# Design review: a three-helix minibinder against a DUF3830 domain-containing protein

The feature that sets this site apart is an exposed tryptophan on a target loop: a broad, flat aromatic surface that a binder can cover with greasy side chains. Around it lie a phenylalanine, a tyrosine, a proline and a strand leucine, and the rim is polar, with an arginine and a lysine. The target is a DUF3830 domain-containing protein from the PVC group, and the sequence used may be only one domain of it. Structures and binding verdicts alike were computed; nothing here was measured.

Target sequence: MPRQFEIVFARSGVTVVAELLEEAAPITCENFWNALARPVTDTLHHGGETGPEMWVFVPPPAEELPYENATVFPEHGDVLYYHYRQPPTRDGVMVYDIGIYWDRGQSKLKQGWIPGNLFARVTGREQIKLLRAEAGRLLTEGEGRVTLRRLAACGPRRPER

Starting binder sequence: MKTEAERLQEEALRLAREILRTGSPEAERRLERVQAEQAAEGLTTAERNEGVLAALEERRRSR

Here is the predicted structure of the unmutated complex.
């Protein structure tokens, strides 16, 4: 079973589950998983030129990530990892984020395409409906908070708690 | 003889180069269709985006 993580929207209390694409993006998945050794909570932002994206900063990877399963044409449920190629701040600190797509988009800014590593997916019609509802809330009510956290491994299926 | 998948990969690269050079909305629409055709041929996400990544790298090197 691929590893999974939760995306918890603070404003509504809604949780969705994303599944890691372990075979397609192994390096990205491993580094992202290690970054979630503790839950990550930060501001949830909406996309601009990317369209149907919600995004959040994440802790740095242990290593520079290659383009891996990268795309500029995300689809609903896709979760992209954005590794910028140079430190963007005067402090020399690299920033990193994940983009969560609730519909078909393009991974671009005003100046053009920014490929993202497609490393995880939120699947299922009901979860996509939840993502779209949270996106609607974000777009009308402004930035919120989101928590990313590991979901316990599935052996024999345990009751959800 | 090129396969359909190979033909689509070449077309995607050509379109990506044109989009980066001109910003053509028509080329963008065509590339979306090529992406759908690539998916129908069983190409993975990585394979479908090879042309875009190559075009971006070409443009970066020409700076």

The tryptophan is target Trp113. In the starting model, binder Ala16, Ile19 and Leu20 on helix 1 covered it, joined by Leu31 from helix 2 and Val52 from helix 3. Leu31, Glu32 and Gln35 lay against target Phe73. On helix 3, Thr45 sat against target Asn69, Thr71 and Leu118, and Ala46 made a backbone hydrogen bond to Asn69. Asn49 packed on target Ala70 and Thr71 while hydrogen bonding to Thr71 and to the backbone of Val72. Leu53 reached target Tyr67 and Pro115, and Leu56 also met Pro115.

## 1. Glutamine 35 to asparagine, threonine 45 to valine

The pair glutamine 35 to asparagine and threonine 45 to valine was worth a look, because it was predicted to improve binding to the target. It became the current lead. Asn35, on helix 2, still packed on target Phe73, and Val45, on helix 3, kept the contacts threonine had with target Asn69, Thr71 and Leu118. Valine is the less polar of the two, which may suit Leu118 better, but the replacements arrived together and neither can claim the gain.

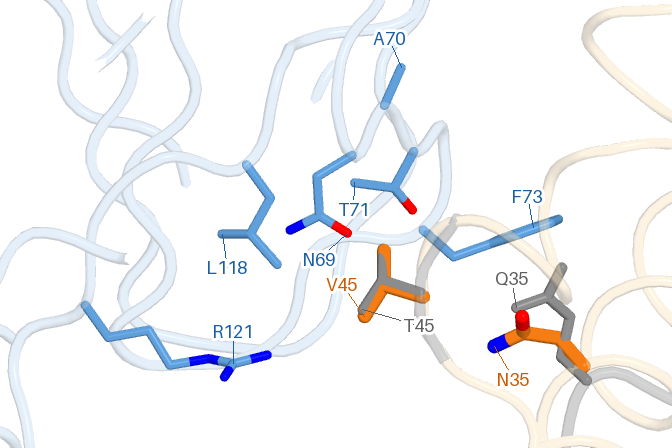
Close-up of threonine 45 to valine and glutamine 35 to asparagine, with the old side chains gray, the new ones orange and target residues including Asn69, Thr71, Phe73 and Leu118 blue. Here and below, any dashes link polar atoms that lie close in one sampled model; only those that persist from model to model count as bonds in the text.

## 2. Glutamate 32 to tyrosine, leucine 56 to tryptophan

With glutamate 32 to tyrosine and leucine 56 to tryptophan, binding came out much weaker than for the current lead, by prediction, and the lead stayed. Glu32 had rested on target Phe73 from helix 2, and Leu56 on target Pro115 from helix 3. The model gave no reliable placement for either aromatic. Both new side chains are bulkier, so crowding is a plausible cause, though the pair cannot be separated.

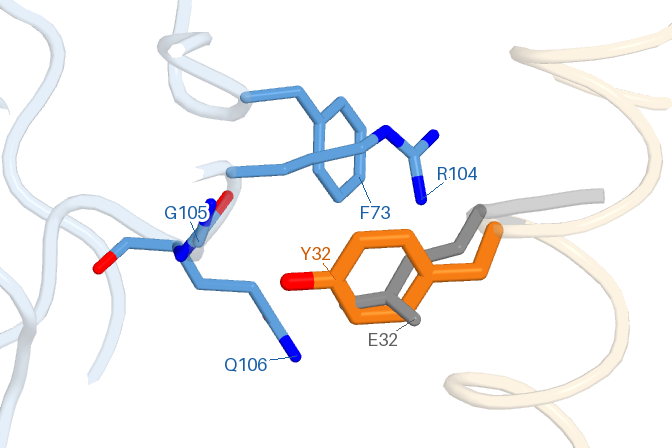
Close-up of glutamate 32 to tyrosine, with target Phe73, Arg104 and Gln106 drawn.

## 3. Isoleucine 19 to proline

The flag on isoleucine 19 to proline was a possible affinity loss, predicted to be plain rather than drastic, and the candidate was dropped. Ile19 had packed on target Trp113 from helix 1; Pro19 made no lasting contact with the target. Ala16 also came away from Trp113, while binder Glu28 moved against it. Proline fits poorly inside a helix, so a disturbed helix 1 probably cost the design part of its cover over the tryptophan.

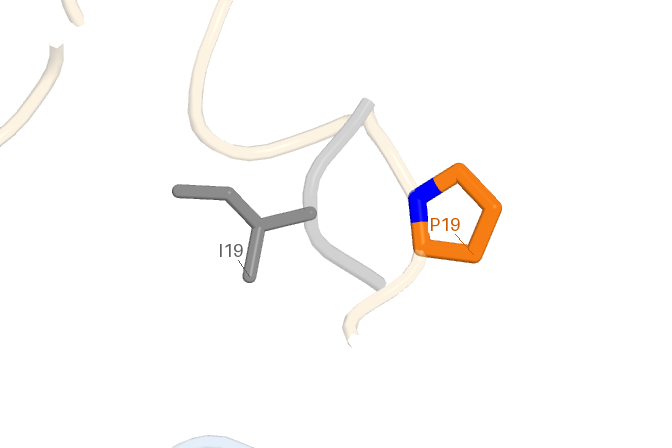
Close-up of isoleucine 19 to proline, with the old binder laid onto the new pose and no target residue near enough to be drawn.

## 4. Leucine 20 to tyrosine, valine 45 to threonine, valine 52 to isoleucine

Next to the current lead, the candidate with leucine 20 to tyrosine, valine 45 to threonine and valine 52 to isoleucine was predicted to bind the target much worse, and it was not kept. Yet Tyr20 still packed on target Trp113 and added a side-chain hydrogen bond to its backbone. Thr45 held target Asn69, Thr71 and Leu118, and Ile52 held Val72 and Trp113. Only Ala16 lost its place on Trp113. These contacts do not account for so large a drop, and the culprit is unresolved.

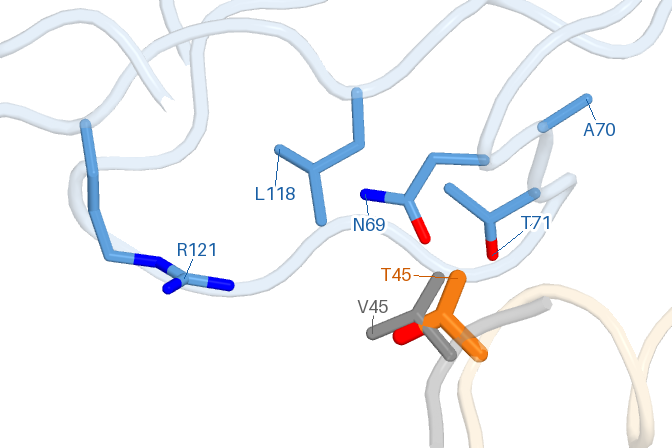
Close-up of valine 45 to threonine, with target Asn69, Ala70, Thr71 and Leu118 drawn.

## 5. Leucine 20 to alanine, alanine 46 to valine, leucine 56 to arginine

The trio leucine 20 to alanine, alanine 46 to valine and leucine 56 to arginine was worth a look, because it was predicted to impair binding to the target severely. The lead stood. Leu20 had covered target Trp113, Leu56 had met Pro115, and Ala46 had only grazed Asn69. None of the new side chains could be placed with confidence. Trading two greasy contacts for a small side chain and a charged one is a likely reason, but the shares are unknown.

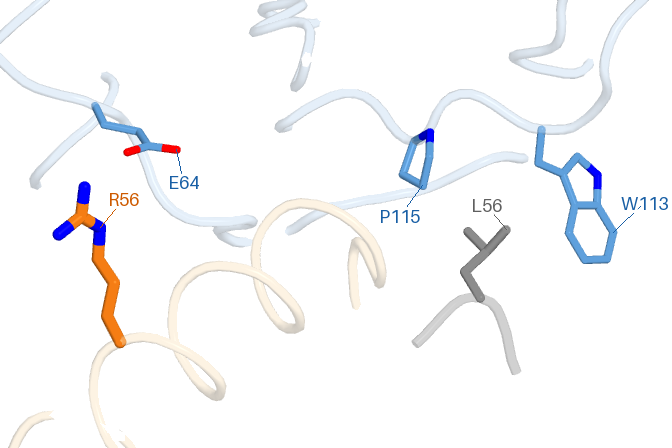
Close-up of leucine 56 to arginine, the variant laid onto the earlier design's pose, with target Glu64, Trp113 and Pro115 drawn.

## 6. Leucine 31 to alanine

With leucine 31 to alanine, binding came out stronger than for the current lead, according to the prediction, and the candidate took over as lead. Leu31, on helix 2, had packed on both target Phe73 and Trp113; Ala31 kept only Trp113. Ala16 and Leu20 on helix 1 also let go of Trp113, while the backbone of binder Glu28 gained a hydrogen bond to target Gln106. More packing was lost than won, so the contacts alone do not explain the gain. Perhaps the smaller side chain let helix 2 settle closer to the target.

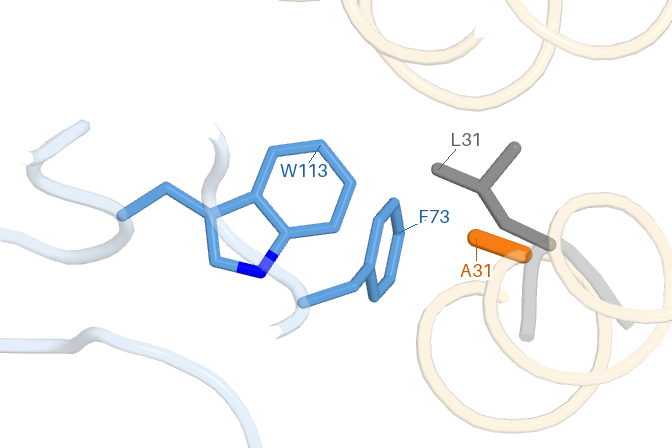
Close-up of leucine 31 to alanine, with target Phe73 and Trp113 drawn.

## 7. Threonine 3 to aspartate

The flag on threonine 3 to aspartate was a possible no-op for affinity, as predicted, and the lead was unchanged. Residue 3 sits in the loop before helix 1 and had no lasting target contact with either side chain. A new charge that far from the interface had little to act on.

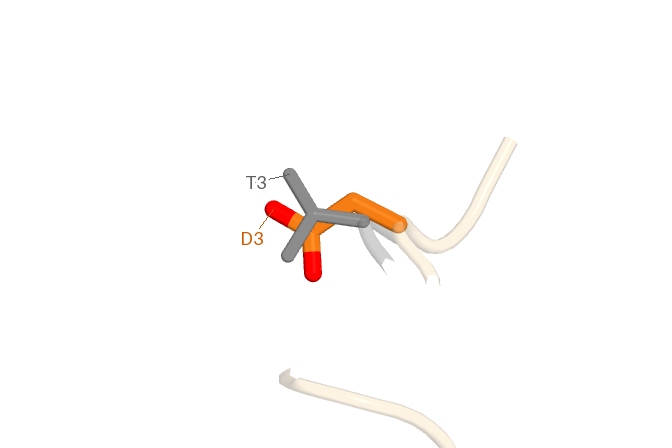
Close-up of threonine 3 to aspartate, with no target residue near enough to be drawn.

## 8. Alanine 16 to serine

Next to the current lead, the alanine 16 to serine candidate was predicted to bind the target about equally well, so it was not carried forward. In this lead Ala16, on helix 1, only brushed target Trp113, and Ser16 did the same. The two side chains are close in size, which fits the flat result.

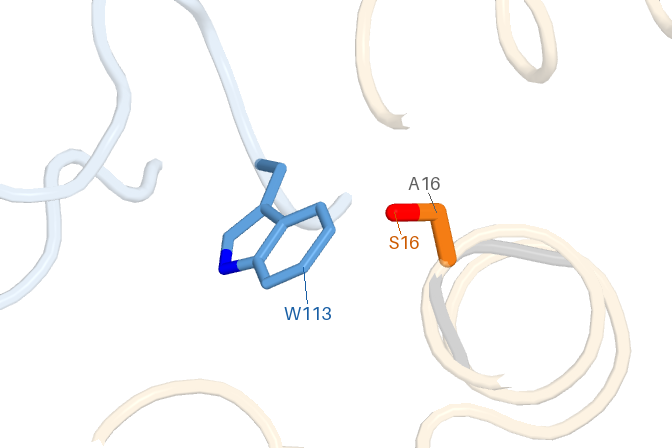
Close-up of alanine 16 to serine, with target Trp113 drawn.

## 9. Valine 45 to isoleucine

Valine 45 to isoleucine was worth a look, because it was predicted to impair binding to the target, and by a large margin. The lead kept its valine. Ile45 packed on the same target residues, Asn69, Thr71 and Leu118, so the contact pattern does not show what went wrong. The one certain difference is size: isoleucine is slightly larger, and this spot may have no room for it.

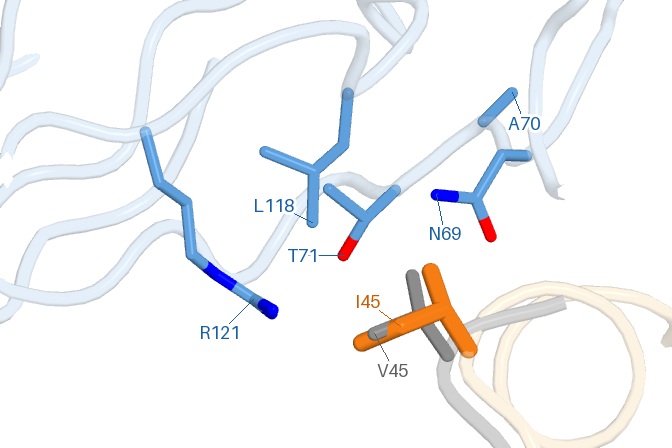
Close-up of valine 45 to isoleucine, with target Asn69, Ala70, Thr71 and Leu118 drawn.

## 10. Valine 45 to alanine

With valine 45 to alanine, binding came out far weaker than for the current lead in the prediction, and the candidate was rejected. Where Val45 had packed firmly on target Asn69, Thr71 and Leu118, Ala45 made only slight contact with Asn69, Ala70 and Leu118. The shorter side chain probably left the spot underfilled.

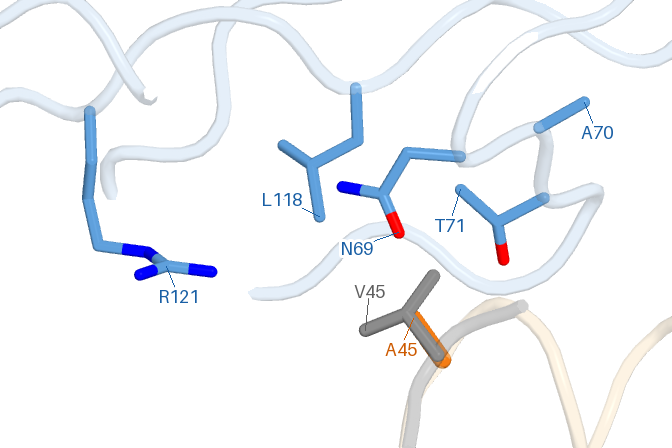
Close-up of valine 45 to alanine, with target Asn69, Ala70, Thr71 and Leu118 drawn.

## 11. Glutamate 32 to arginine, asparagine 35 to arginine, arginine 59 to leucine

The flag on glutamate 32 to arginine, asparagine 35 to arginine and arginine 59 to leucine was a possible affinity loss, predicted to be large, and the lead stayed. Glu32 had lightly touched target Phe73, Arg104 and Gln106, Asn35 had packed on Phe73, and Arg59 had skimmed Gln111. No replacement had a dependable position in the model. Putting positive charge on helix 2 near target Arg104 invites repulsion, a likely contributor, though the three were never tested apart.

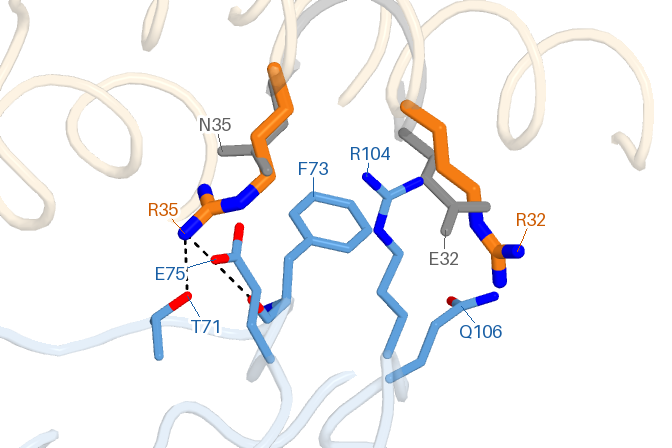
Close-up of asparagine 35 to arginine and glutamate 32 to arginine, with target Phe73, Arg104 and Gln106 among the residues drawn.

## 12. Valine 45 to aspartate

Next to the current lead, the valine 45 to aspartate candidate was predicted to bind the target much worse, and valine was retained. Val45's packing on target Asn69, Thr71 and Leu118 had no trustworthy counterpart in the new model. A negative charge facing Leu118 would give up water without a partner to repay it, which is the probable reason.

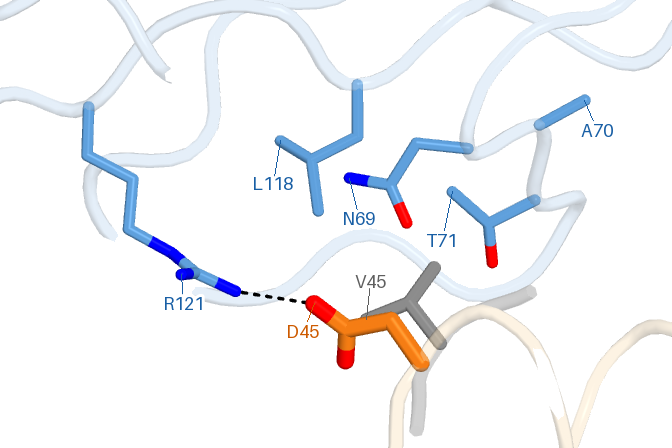
Close-up of valine 45 to aspartate, with target Asn69, Ala70, Thr71 and Leu118 drawn.

## 13. Glutamate 4 to arginine, leucine 20 to valine, alanine 36 to arginine

The trio glutamate 4 to arginine, leucine 20 to valine and alanine 36 to arginine was worth a look, because it was predicted to improve binding to the target. It became the current lead. Residue 4 touched nothing on the target before or after. Val20 made faint contact with target Trp113, where Leu20 had lately made none, and Ala16 packed on Trp113 again. Arg36, on helix 2, brought its positive charge close to that of target Arg104, which should not help by itself. The renewed cover on Trp113 may explain the gain, but no single replacement can be credited.

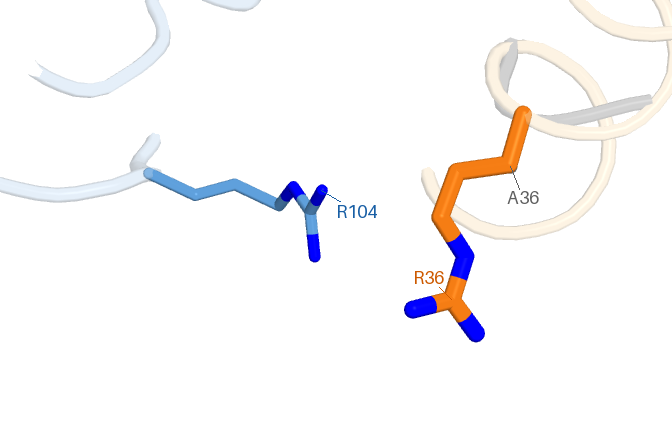
Close-up of alanine 36 to arginine, with target Arg104 drawn.

## 14. Glutamine 9 to lysine

With glutamine 9 to lysine, binding came out about equal to the current lead, as predicted, and the lead did not change. Residue 9, on helix 1, had no lasting target contact in either form. Elsewhere, binder Glu32 formed a salt bridge with target Arg104, with no visible benefit to the predicted binding.

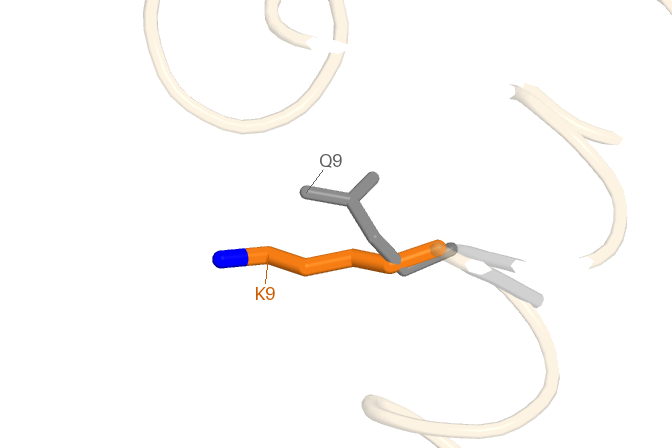
Close-up of glutamine 9 to lysine, with no target residue near enough to be drawn.

## 15. Threonine 3 to aspartate, alanine 46 to proline, glutamate 50 to alanine

The flag on threonine 3 to aspartate, alanine 46 to proline and glutamate 50 to alanine was a possible no-op for affinity, again by prediction, and the lead held. Residues 3 and 50 stayed clear of the target, and Pro46 grazed target Asn69 just as alanine had. Val45 lost its packing on target Thr71 and Leu118, while Glu32 gained a salt bridge with Arg104 and Arg36 packed on that same arginine. Those gains may have offset the loss.

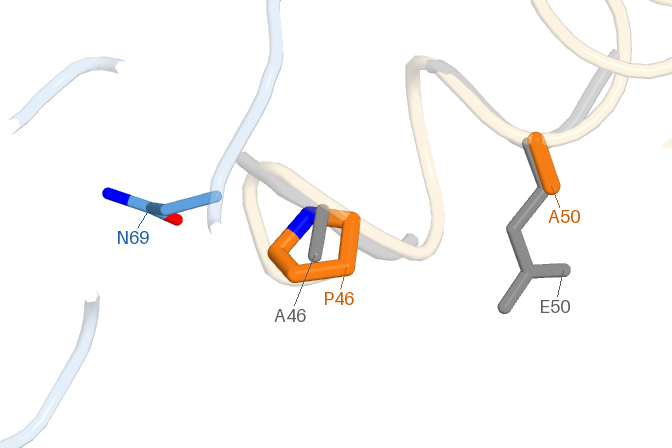
Close-up of alanine 46 to proline and glutamate 50 to alanine, with target Asn69 drawn.

## 16. Alanine 12 to serine, arginine 33 to glutamine

Next to the current lead, the candidate with alanine 12 to serine and arginine 33 to glutamine was predicted to bind the target equally well, and it was not adopted. Neither position, on helix 1 or helix 2, had a lasting target contact before or after, so little change was to be expected.

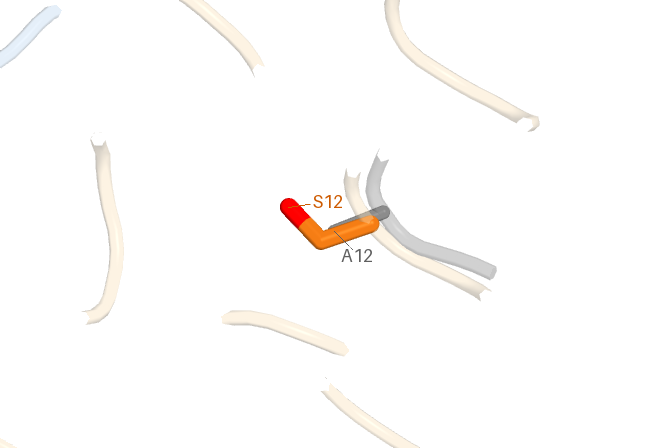
Close-up of alanine 12 to serine, with no target residue near enough to be drawn.

## The final design

The best design overall was the candidate carrying arginine 4, valine 20 and arginine 36 on top of asparagine 35, valine 45 and alanine 31. It was predicted to bind far more strongly than the start, with a confidently modelled interface. There, binder Glu28 made a backbone hydrogen bond to target Gln106 and a salt bridge with Lys108, and Ala31 packed on Phe73.

Final binder sequence: MKTRAERLQEEALRLAREIVRTGSPEAERRAERVNREQAAEGLTVAERNEGVLAALEERRRSR

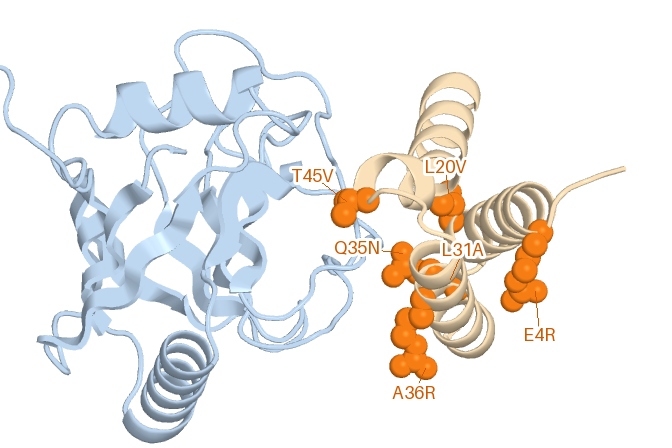
The whole final complex, with the target pale blue, the binder pale orange and the side chains that differ from the start shown as orange spheres.

## What this target wants from a binder

The predictions favor a greasy helical face over target Trp113, built from small or medium side chains. Isoleucine 19 belongs there, and proline in its place was predicted to hurt. Position 16 accepted alanine or serine. Valine 20 is in the best design, though its own share of the gain is unknown.

Position 45 gives the clearest lesson. Against target Asn69, Thr71 and Leu118, the predictions favor valine: isoleucine, alanine and aspartate each did far worse alone. Threonine also looks inferior, but it was only ever swapped along with other residues. At position 31, alanine was preferred to leucine, so more bulk is not always better.

Leucine 56, against target Pro115, is best left alone; tryptophan and arginine there appeared only in failing combinations. The same caution covers glutamate 32, where tyrosine and arginine came only in failing groups, and asparagine 35 against Phe73, where arginine did. Near target Arg104 and Lys108, acidic side chains make better sense than basic ones, although arginine 36 was tolerated in the best design.

Asparagine 49, with its hydrogen bonds to target Thr71 and the Val72 backbone, and leucine 53, against Tyr67 and Pro115, were never varied; their contacts argue for keeping them. Positions 3, 9, 12, 33 and 50 sit away from the target, and changes there left predicted binding about where it was, so effort is better spent on the contact face.